# Mutating an antibody Fv against a cytosolic protein from Bacillales

The target is a cytosolic protein from Bacillales, or possibly one domain of it.

Target sequence: MERMSFLDVKDLLRTFGIFIYTGDAIADCELMEDELKELHQAGLIPDQDLYRFALLTIRKRISDIKQNRRFTR

Starting Fv, numbered sequentially along each chain: VH: QVQLVQSGAEVKKPGSSVKVSCKASGYSFTYVSISWVRQAPGQGLEYLGYIDLEDGDTNYNEKFKGRVTITADKSTSTAYMELSSLRSEDTAVYYCARDDHAGPSGGPGRVWGQGTMVTVSS VL: DVVMTQSPLSLPVTLGQPASISCRSSQSLLSKRGNLFLNWFQQRPGQSPRRLIYKASNRDSGVPDRFSGSGSGTDFTLKISRVEAEDVGVYYCMQSFKLPFTFGQGTKLEIK

Computed backbone of the complex, before any changes:
Amino acid sequence: MERMSFLDVKDLLRTFGIFIYTGDAIADCELMEDELKELHQAGLIPDQDLYRFALLTIRKRISDIKQNRRFTR
Amino acid sequence: QVQLVQSGAEVKKPGSSVKVSCKASGYSFTYVSISWVRQAPGQGLEYLGYIDLEDGDTNYNEKFKGRVTITADKSTSTAYMELSSLRSEDTAVYYCARDDHAGPSGGPGRVWGQGTMVTVSS
Amino acid sequence: DVVMTQSPLSLPVTLGQPASISCRSSQSLLSKRGNLFLNWFQQRPGQSPRRLIYKASNRDSGVPDRFSGSGSGTDFTLKISRVEAEDVGVYYCMQSFKLPFTFGQGTKLEIK
């Protein structure tokens, strides 16, 4: 029941030559979601649990960033 | 209010190394990166790389061919930039800048350190 | 690397008059989600740079509304509607779409 870290998701994408950093963390996460979904649809991530955990990690990251932005305003 | 305070000016000989510190003070934010940018005298700005203070992830401008190393001490919110094999063209002011990765903006932002002059004299 | 080209490099302006600075990128800075990853910085004499504009058109906190940014995928403009004495300095565009981030050459704004 180990969760993927956000760094683990970055590393997963990097094994496919996908490197995302724009300095807008939400935009980065959205791009990462898009790439992850395309890789899955192409059959390049055959482990469905790995795919689901990666998506959940990205989505939790987006939620945490949004809460942090509201709190720091 | 967040501030970035850098270490003092350095005079170095060619072939040596320099390590500049950048201490973040004030409230620490989750998802903050520290970027490093340099400016040679009378010249423009050049991006060196970043470190994510949360997880230690780094990226370096390949122009420097592995001569730059960026590290952080997470307990003190202090980032370090080390430049090795110094050359005269490395003479510049070195800035750290806060990259509020969780914010709505991209890259170095409104908060910059005061700059550290590094002079490499032959 | 993405090449950023500014014009003009020197911009003498009369107080109270408008100023306009152009920035062009060697490739599009427009993401699939519609973001334009172009930033503008101001460096006053003897000071560190500070960001004025992010994502092409958004003013940073505390930036006067006489500053505005606009642009498309490769062509961007910073405008100052009425130049004030405190606006003297060097202005840089920077792309934040592809690492390494890259700056334009800078535009020196001065009062004539």
């Amino acid at each position: 029941m180990e969760r993927m870290s956000f760094l683990d998701v970055k590393d997963l994408l990097r094994t496919f030559g996908i490197f995302i950093y724009t300095g807008d963390a939400i935009a980065d996460c959205e791009l990462m979601e898009d790439e992850l979904k395309e890789l899955h649809q192409a059959g390049l991530i055959p482990d469905q649990d790995l795919y689901r955990f990666a998506l959940l990690t990205i989505r939790k990251r987006i939620s945490d960033i949004k809460q942090n932005r509201r709190f720091t305003r | 209010q967040v501030q970035l305070v850098q270490s003092g000016a350095e005079v170095k000989k060619p072939g040596s190394s320099v390590k500049v510190s950048c201490k973040a003070s004030g409230y620490s934010f989750t998802y903050v990166s520290i970027s490093w940018v340099r400016q040679a005298p009378g010249q423009g700005l050049e991006y060196l790389g970043y470190i994510d203070l949360e997880d230690g992830d780094t990226n370096y401008n390949e122009k420097f061919k592995g001569r730059v190393t960026i590290t952080a001490d997470k307990s003190t919110s202090t980032a370090y930039m080390e430049l090795s094999s110094l050359r005269s063209e490395d003479t510049a002011v070195y800035y750290c800048a806060r990259d509020d990765h969780a914010g709505p903006s991209g890259g170095p932002g409104r908060v910059w350190g005061q700059g550290t002059m590094v002079t490499v004299s032959s | 690397d993405v090449v950023m080209t500014q014009s003009p490099l020197s911009l003498p302006v009369t107080l109270g008059q408008p100023a306009s600075i152009s920035c062009r990128s060697s490739q599009s800075l427009l993401s699939k989600r519609g973001n334009l990853f172009l930033n503008w910085f101001q460096q006053r004499p003897g000071q560190s740079p500070r960001r004025l504009i992010y994502k092409a058109s958004n003013r940073d906190s505390g930036v006067p509304d006489r500053f505005s940014g606009s642009g498309s995928g490769t062509d961007f403009t910073l405008k100052i509607s009425r130049v004030e004495a405190e606006d003297v300095g060097v202005y840089y565009c920077m792309q934040s779409f592809k690492l390494p981030f890259t700056f334009g050459q800078g535009t020196k704004l001065e009062i004539k």

All structures and effects on binding described here are computed, not measured.

## Candidate 1: heavy position 102

Mutating A to V at position 102 in heavy CDR-H3 raises predicted affinity sharply, and this becomes the working design. The backbone hydrogen bonds from heavy A102 and G103 to target R69 disappear, but valine rests against target I65, while heavy S33 and D99 close in on target Y21. The improved nonpolar fit probably outweighs the lost bonds.

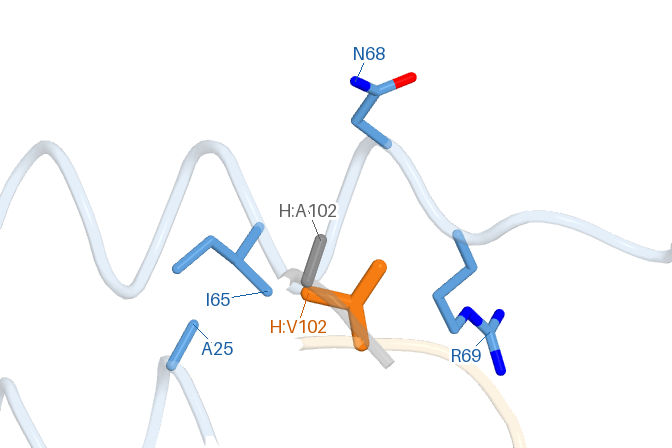
Heavy A (gray) to V (orange) at position 102, with target A25, I65, N68 and R69 in blue. Dashes in these pictures mark polar contacts in a single prediction; the discussion ignores those that don't recur across predictions.

## Candidate 2: light position 32

With K to Y at position 32 in light CDR-L1, the candidate ranks far worse. Lysine forms a salt bridge with target E38, which neutral tyrosine cannot reproduce. Losing the charge is a plausible cause, although the mutant cannot be placed reliably on the target.

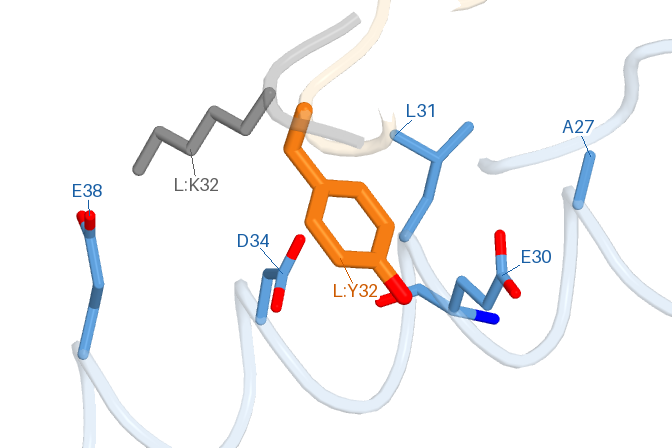
Light K to Y at position 32, overlaid on the earlier pose beside target D34 and E38.

## Candidate 3: heavy position 99

Changing D to S at position 99 in heavy CDR-H3 leaves predicted affinity about the same, so aspartate stays. Its hydrogen bond and packing with target Y21 give way to glancing contact with target Y21 and G23, and heavy H101 also leaves that ring. These particular contacts appear dispensable.

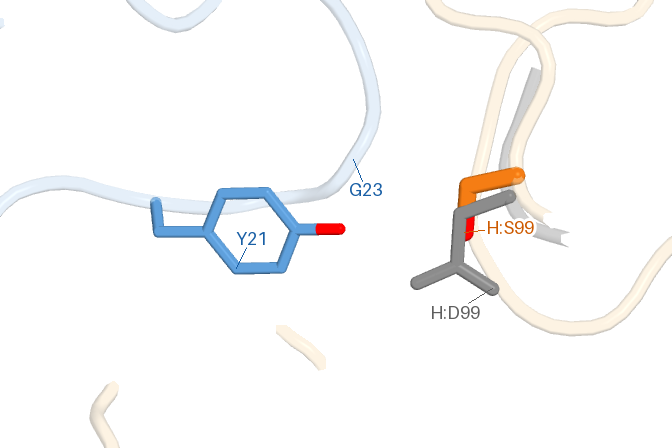
Heavy D to S at position 99, with target Y21 and G23.

## Candidate 4: light position 37

The predicted effect of F to Y at position 37 in light CDR-L1 is strongly negative. Phenylalanine lies against target T22 and A27, a patch that may accommodate an added hydroxyl poorly. The mutant's pose is too uncertain to confirm this.

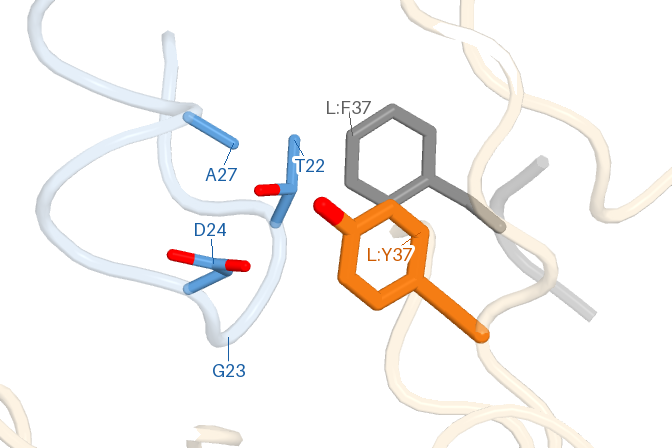
Light F to Y at position 37, with target T22, G23, D24 and A27.

## Candidate 5: light position 33

After R to Y at position 33 in light CDR-L1, the modelled interaction gets weaker. Arginine forms salt bridges with target E30, E33 and D34. Tyrosine instead leans on target E30 and L31 and hydrogen-bonds to the E30 backbone. Light K32 picks up target D34, while light F97 loses target L31. This acidic helix seems to favor a positive charge over an aromatic ring.

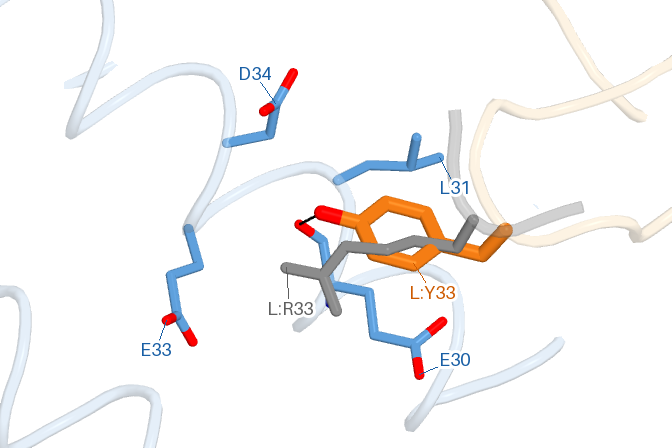
Light R to Y at position 33, with target E30, L31, E33 and D34.

## Candidate 6: heavy position 50

Mutating Y to P at position 50 in heavy CDR-H2 makes predicted affinity fall steeply. Both residues contact target Y21, but heavy H101 loses its backbone hydrogen bond with target A25, and heavy V102 leaves target I65. Proline may distort the strand and thereby shift how CDR-H3 meets the target.

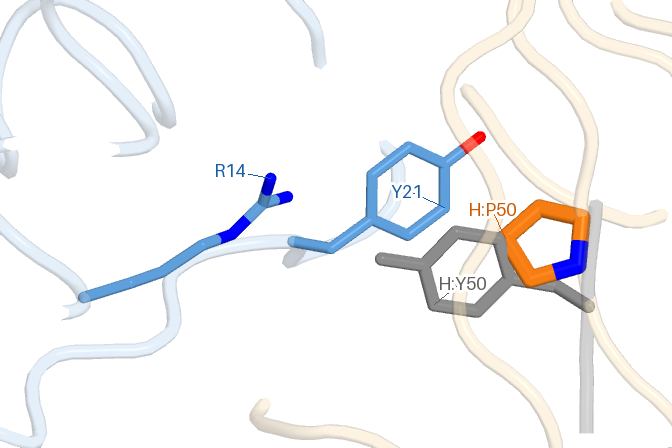
Heavy Y to P at position 50, with target R14 and Y21.

## Candidate 7: heavy position 102

The candidate with V to G at position 102 of the heavy chain ranks worse. Glycine gives up target I65 and only grazes target A25 and R69. Packing also disappears between heavy H101 and target G23, and between light F97 and target L31. Valine outranks both alanine and glycine, probably because it is large enough to reach I65.

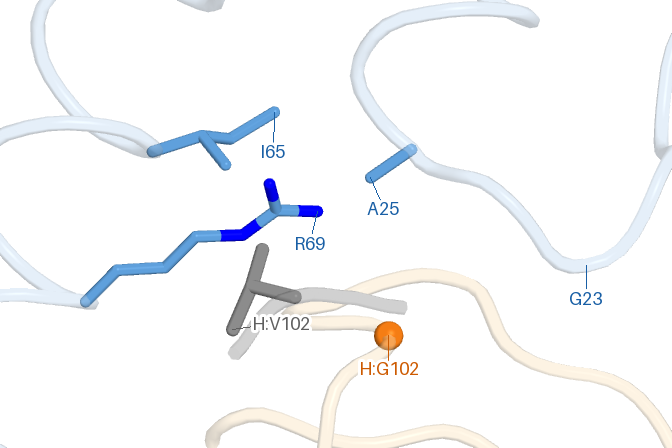
Heavy V to G at position 102, with target G23, A25, I65 and R69.

## Candidate 8: heavy position 33

Changing S to I at position 33 in heavy CDR-H1 greatly weakens the modelled interaction. Isoleucine still touches target Y21 but cannot make serine's hydrogen bond to it. Heavy Y31 loses target I65 and heavy D99 loses its packing with target Y21, although heavy G103 regains its bond to target R69. The site appears suited to a small polar side chain.

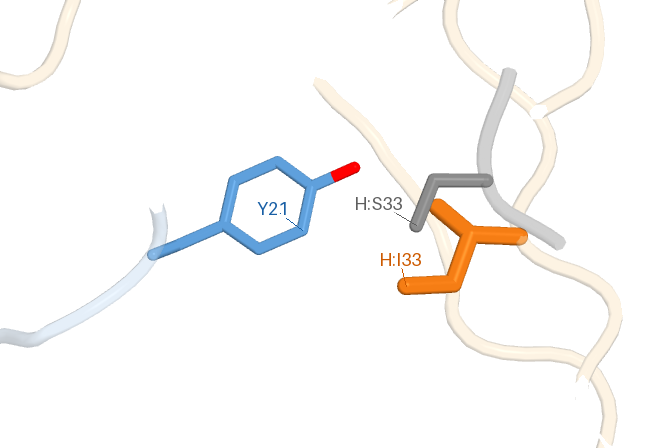
Heavy S to I at position 33, with target Y21.

## Candidate 9: heavy position 104

For P to N at position 104 in heavy CDR-H3, the predicted effect is large and negative. Proline sits against target R73, whereas asparagine finds no lasting partner. Heavy V102 gains contact with target R69 and T72, but heavy S33 and D99 no longer pack against target Y21. Proline's rigid ring may help set the loop's shape.

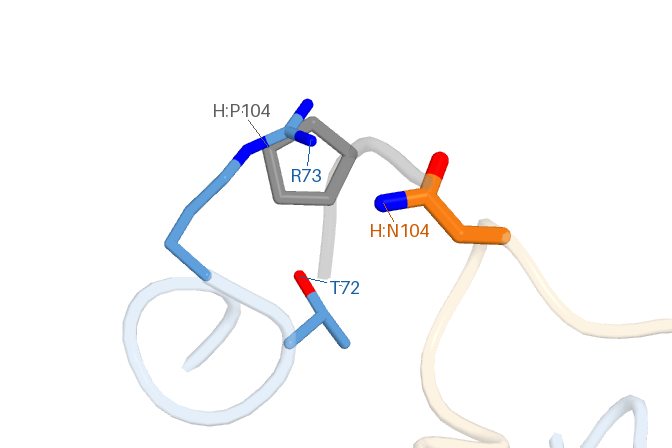
Heavy P to N at position 104, with the old binder overlaid on the new pose beside target T72 and R73.

## Candidate 10: light position 61

The mutation S to T at position 61 in light CDR-L2 is predicted to be roughly neutral and is not kept. Neither residue makes consistent contact with the target, which probably explains why the extra methyl group matters little.

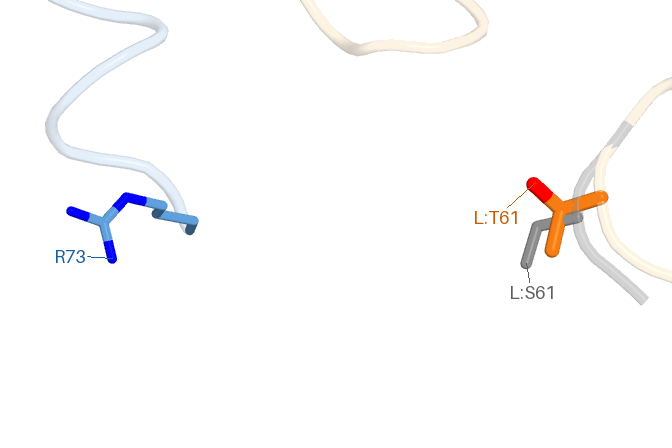
Light S to T at position 61, with target R73.

## Candidate 11: heavy position 33

With S to P at position 33 of the heavy chain, predicted affinity drops sharply. Proline lacks the hydroxyl that bonds to target Y21, and it constrains the backbone. No dependable pose emerges, but the result agrees with isoleucine's in suggesting that serine's hydroxyl matters.

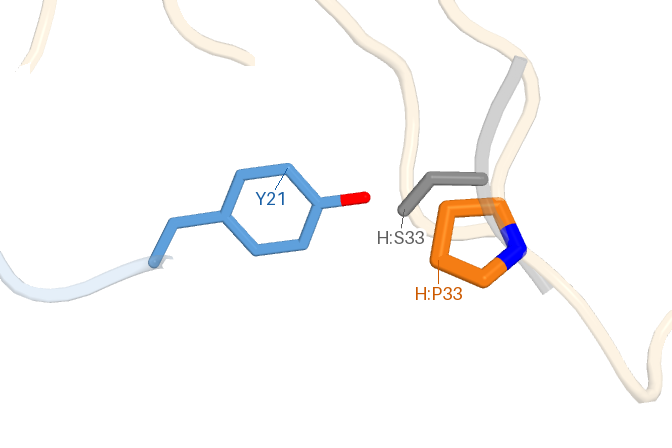
Heavy S to P at position 33, with target Y21.

## Candidate 12: light position 96

Mutating S to I at position 96 in light CDR-L3 gives a candidate that ranks much worse. Both residues merely brush target Y21 and T22, so their own contacts do not explain the result. Elsewhere, heavy S33 and D99 lose packing with target Y21 and light F97 loses target L31, while heavy G103 recovers its bond to target R69. Isoleucine's branch close to the backbone may displace its neighbors.

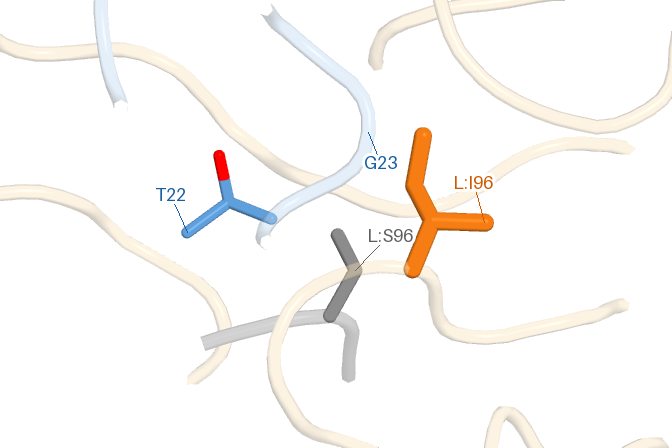
Light S to I at position 96, with target T22 and G23.

## Candidate 13: heavy position 104

The modelled interaction gets much weaker with P to L at position 104 of the heavy chain. Contact with target R73 is replaced by faint contact with target D24 and R69. Heavy D99 and H101 lose packing with target Y21, and H101 also leaves target G23. Since polar and nonpolar replacements both fare badly, proline's backbone geometry is the likely asset.

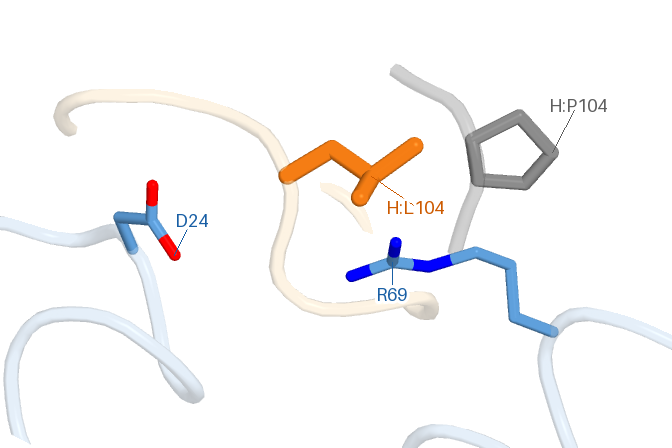
Heavy P to L at position 104, with the old binder overlaid on the new pose beside target D24 and R69.

## Candidate 14: light position 96

Changing S to Y at position 96 of the light chain has a positive predicted effect, and it joins heavy V102 in the working design. Where serine hardly reaches the target, tyrosine settles against target T22, although heavy H101 loses contact with target Y21. Given isoleucine's result, shape seems more important than bulk: a flat ring may fit where a branched side chain does not.

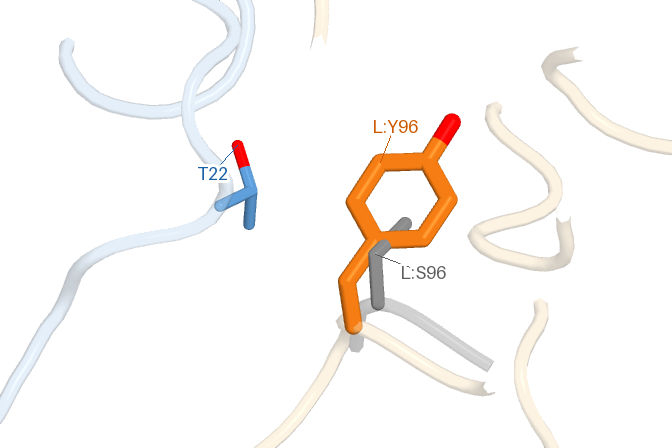
Light S to Y at position 96, with target T22.

## Candidate 15: light position 37

On the updated working design, F to Y at position 37 of the light chain lowers predicted affinity. Tyrosine keeps phenylalanine's contacts with target T22 and A27, so lost packing does not explain the fall. Both tests of this mutation are consistent with a cost for burying a hydroxyl without a partner.

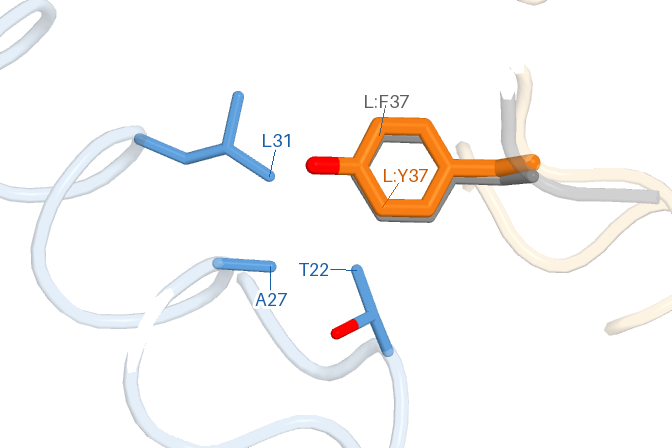
Light F to Y at position 37, with target T22, A27 and L31.

## Candidate 16: light position 31

With S to R at position 31 in light CDR-L1, the candidate ranks worse. Serine skims target L31, and arginine adds only marginal contact with target T22. Heavy H101 regains target Y21, but heavy G107 loses its backbone hydrogen bond with target G23, and light F97 leaves target L31. The long side chain may crowd the interface without finding a salt bridge.

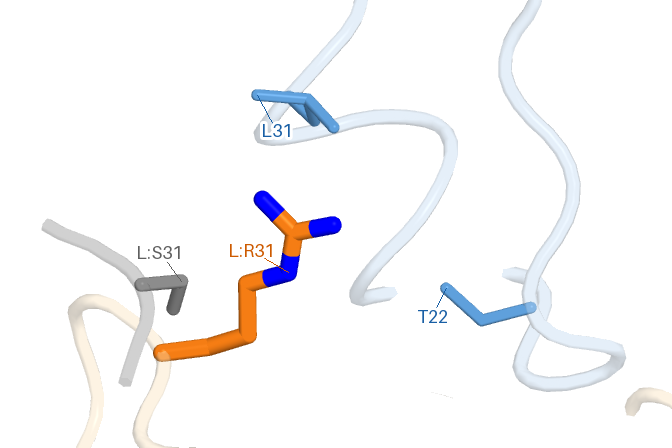
Light S to R at position 31, with target T22 and L31.

## Candidate 17: heavy position 54

Predicted affinity is essentially unchanged by E to D at position 54 in heavy CDR-H2, so glutamate remains. The shorter aspartate loses the salt bridge with target R61, and heavy D55 stops touching target L7. Those contacts apparently contribute little overall.

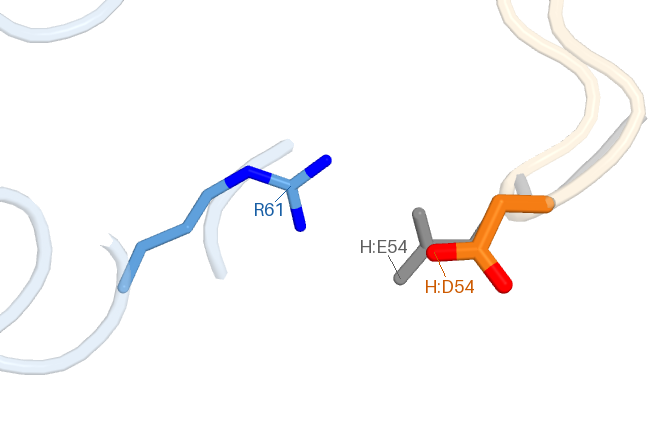
Heavy E to D at position 54, with target R61.

## The final design

The best design is candidate 14, which combines heavy A to V at position 102 with light S to Y at position 96. It ranks far better than the start, and its interface is predicted with confidence.

Final Fv: VH: QVQLVQSGAEVKKPGSSVKVSCKASGYSFTYVSISWVRQAPGQGLEYLGYIDLEDGDTNYNEKFKGRVTITADKSTSTAYMELSSLRSEDTAVYYCARDDHVGPSGGPGRVWGQGTMVTVSS VL: DVVMTQSPLSLPVTLGQPASISCRSSQSLLSKRGNLFLNWFQQRPGQSPRRLIYKASNRDSGVPDRFSGSGSGTDFTLKISRVEAEDVGVYYCMQYFKLPFTFGQGTKLEIK

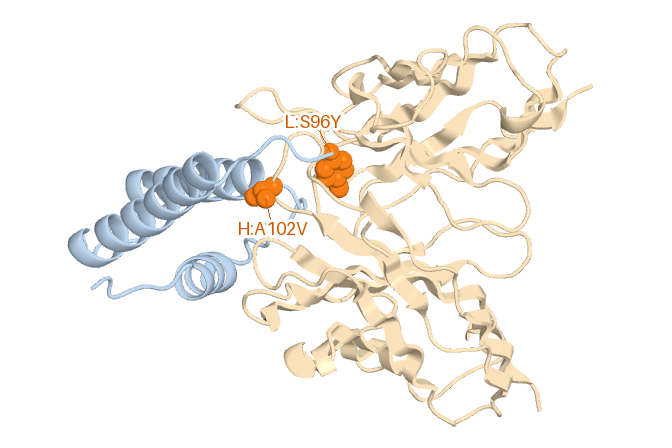
The final complex, with the target pale blue, the binder pale orange and the mutated side chains as orange spheres.

## What this target wants from a binder

The predictions favor a close fit around the target loop from Y21 to D24. Target Y21 takes a hydrogen bond from small, polar heavy S33 and is surrounded by heavy Y50 and light L99 and F101. Target T22 suits aromatic rings, with phenylalanine at light 37 and tyrosine at light 96. In CDR-H3, the models prefer valine at heavy 102 to reach target I65, and proline at heavy 104.

Positive side chains at light 32 and 33 are favored opposite the target's acidic helix. Heavy D52, D55 and D57 pair with target K10, and light K55 with target D24, although their importance is untested. Heavy 54 tolerates aspartate, and heavy 99 serine.

The predictions argue against replacing the CDR-L1 positive charges with tyrosine, adding a hydroxyl at light 37, shrinking heavy V102 or replacing heavy P104. They also disfavor proline at heavy 33 or 50, isoleucine at heavy 33 or light 96, and arginine at light 31.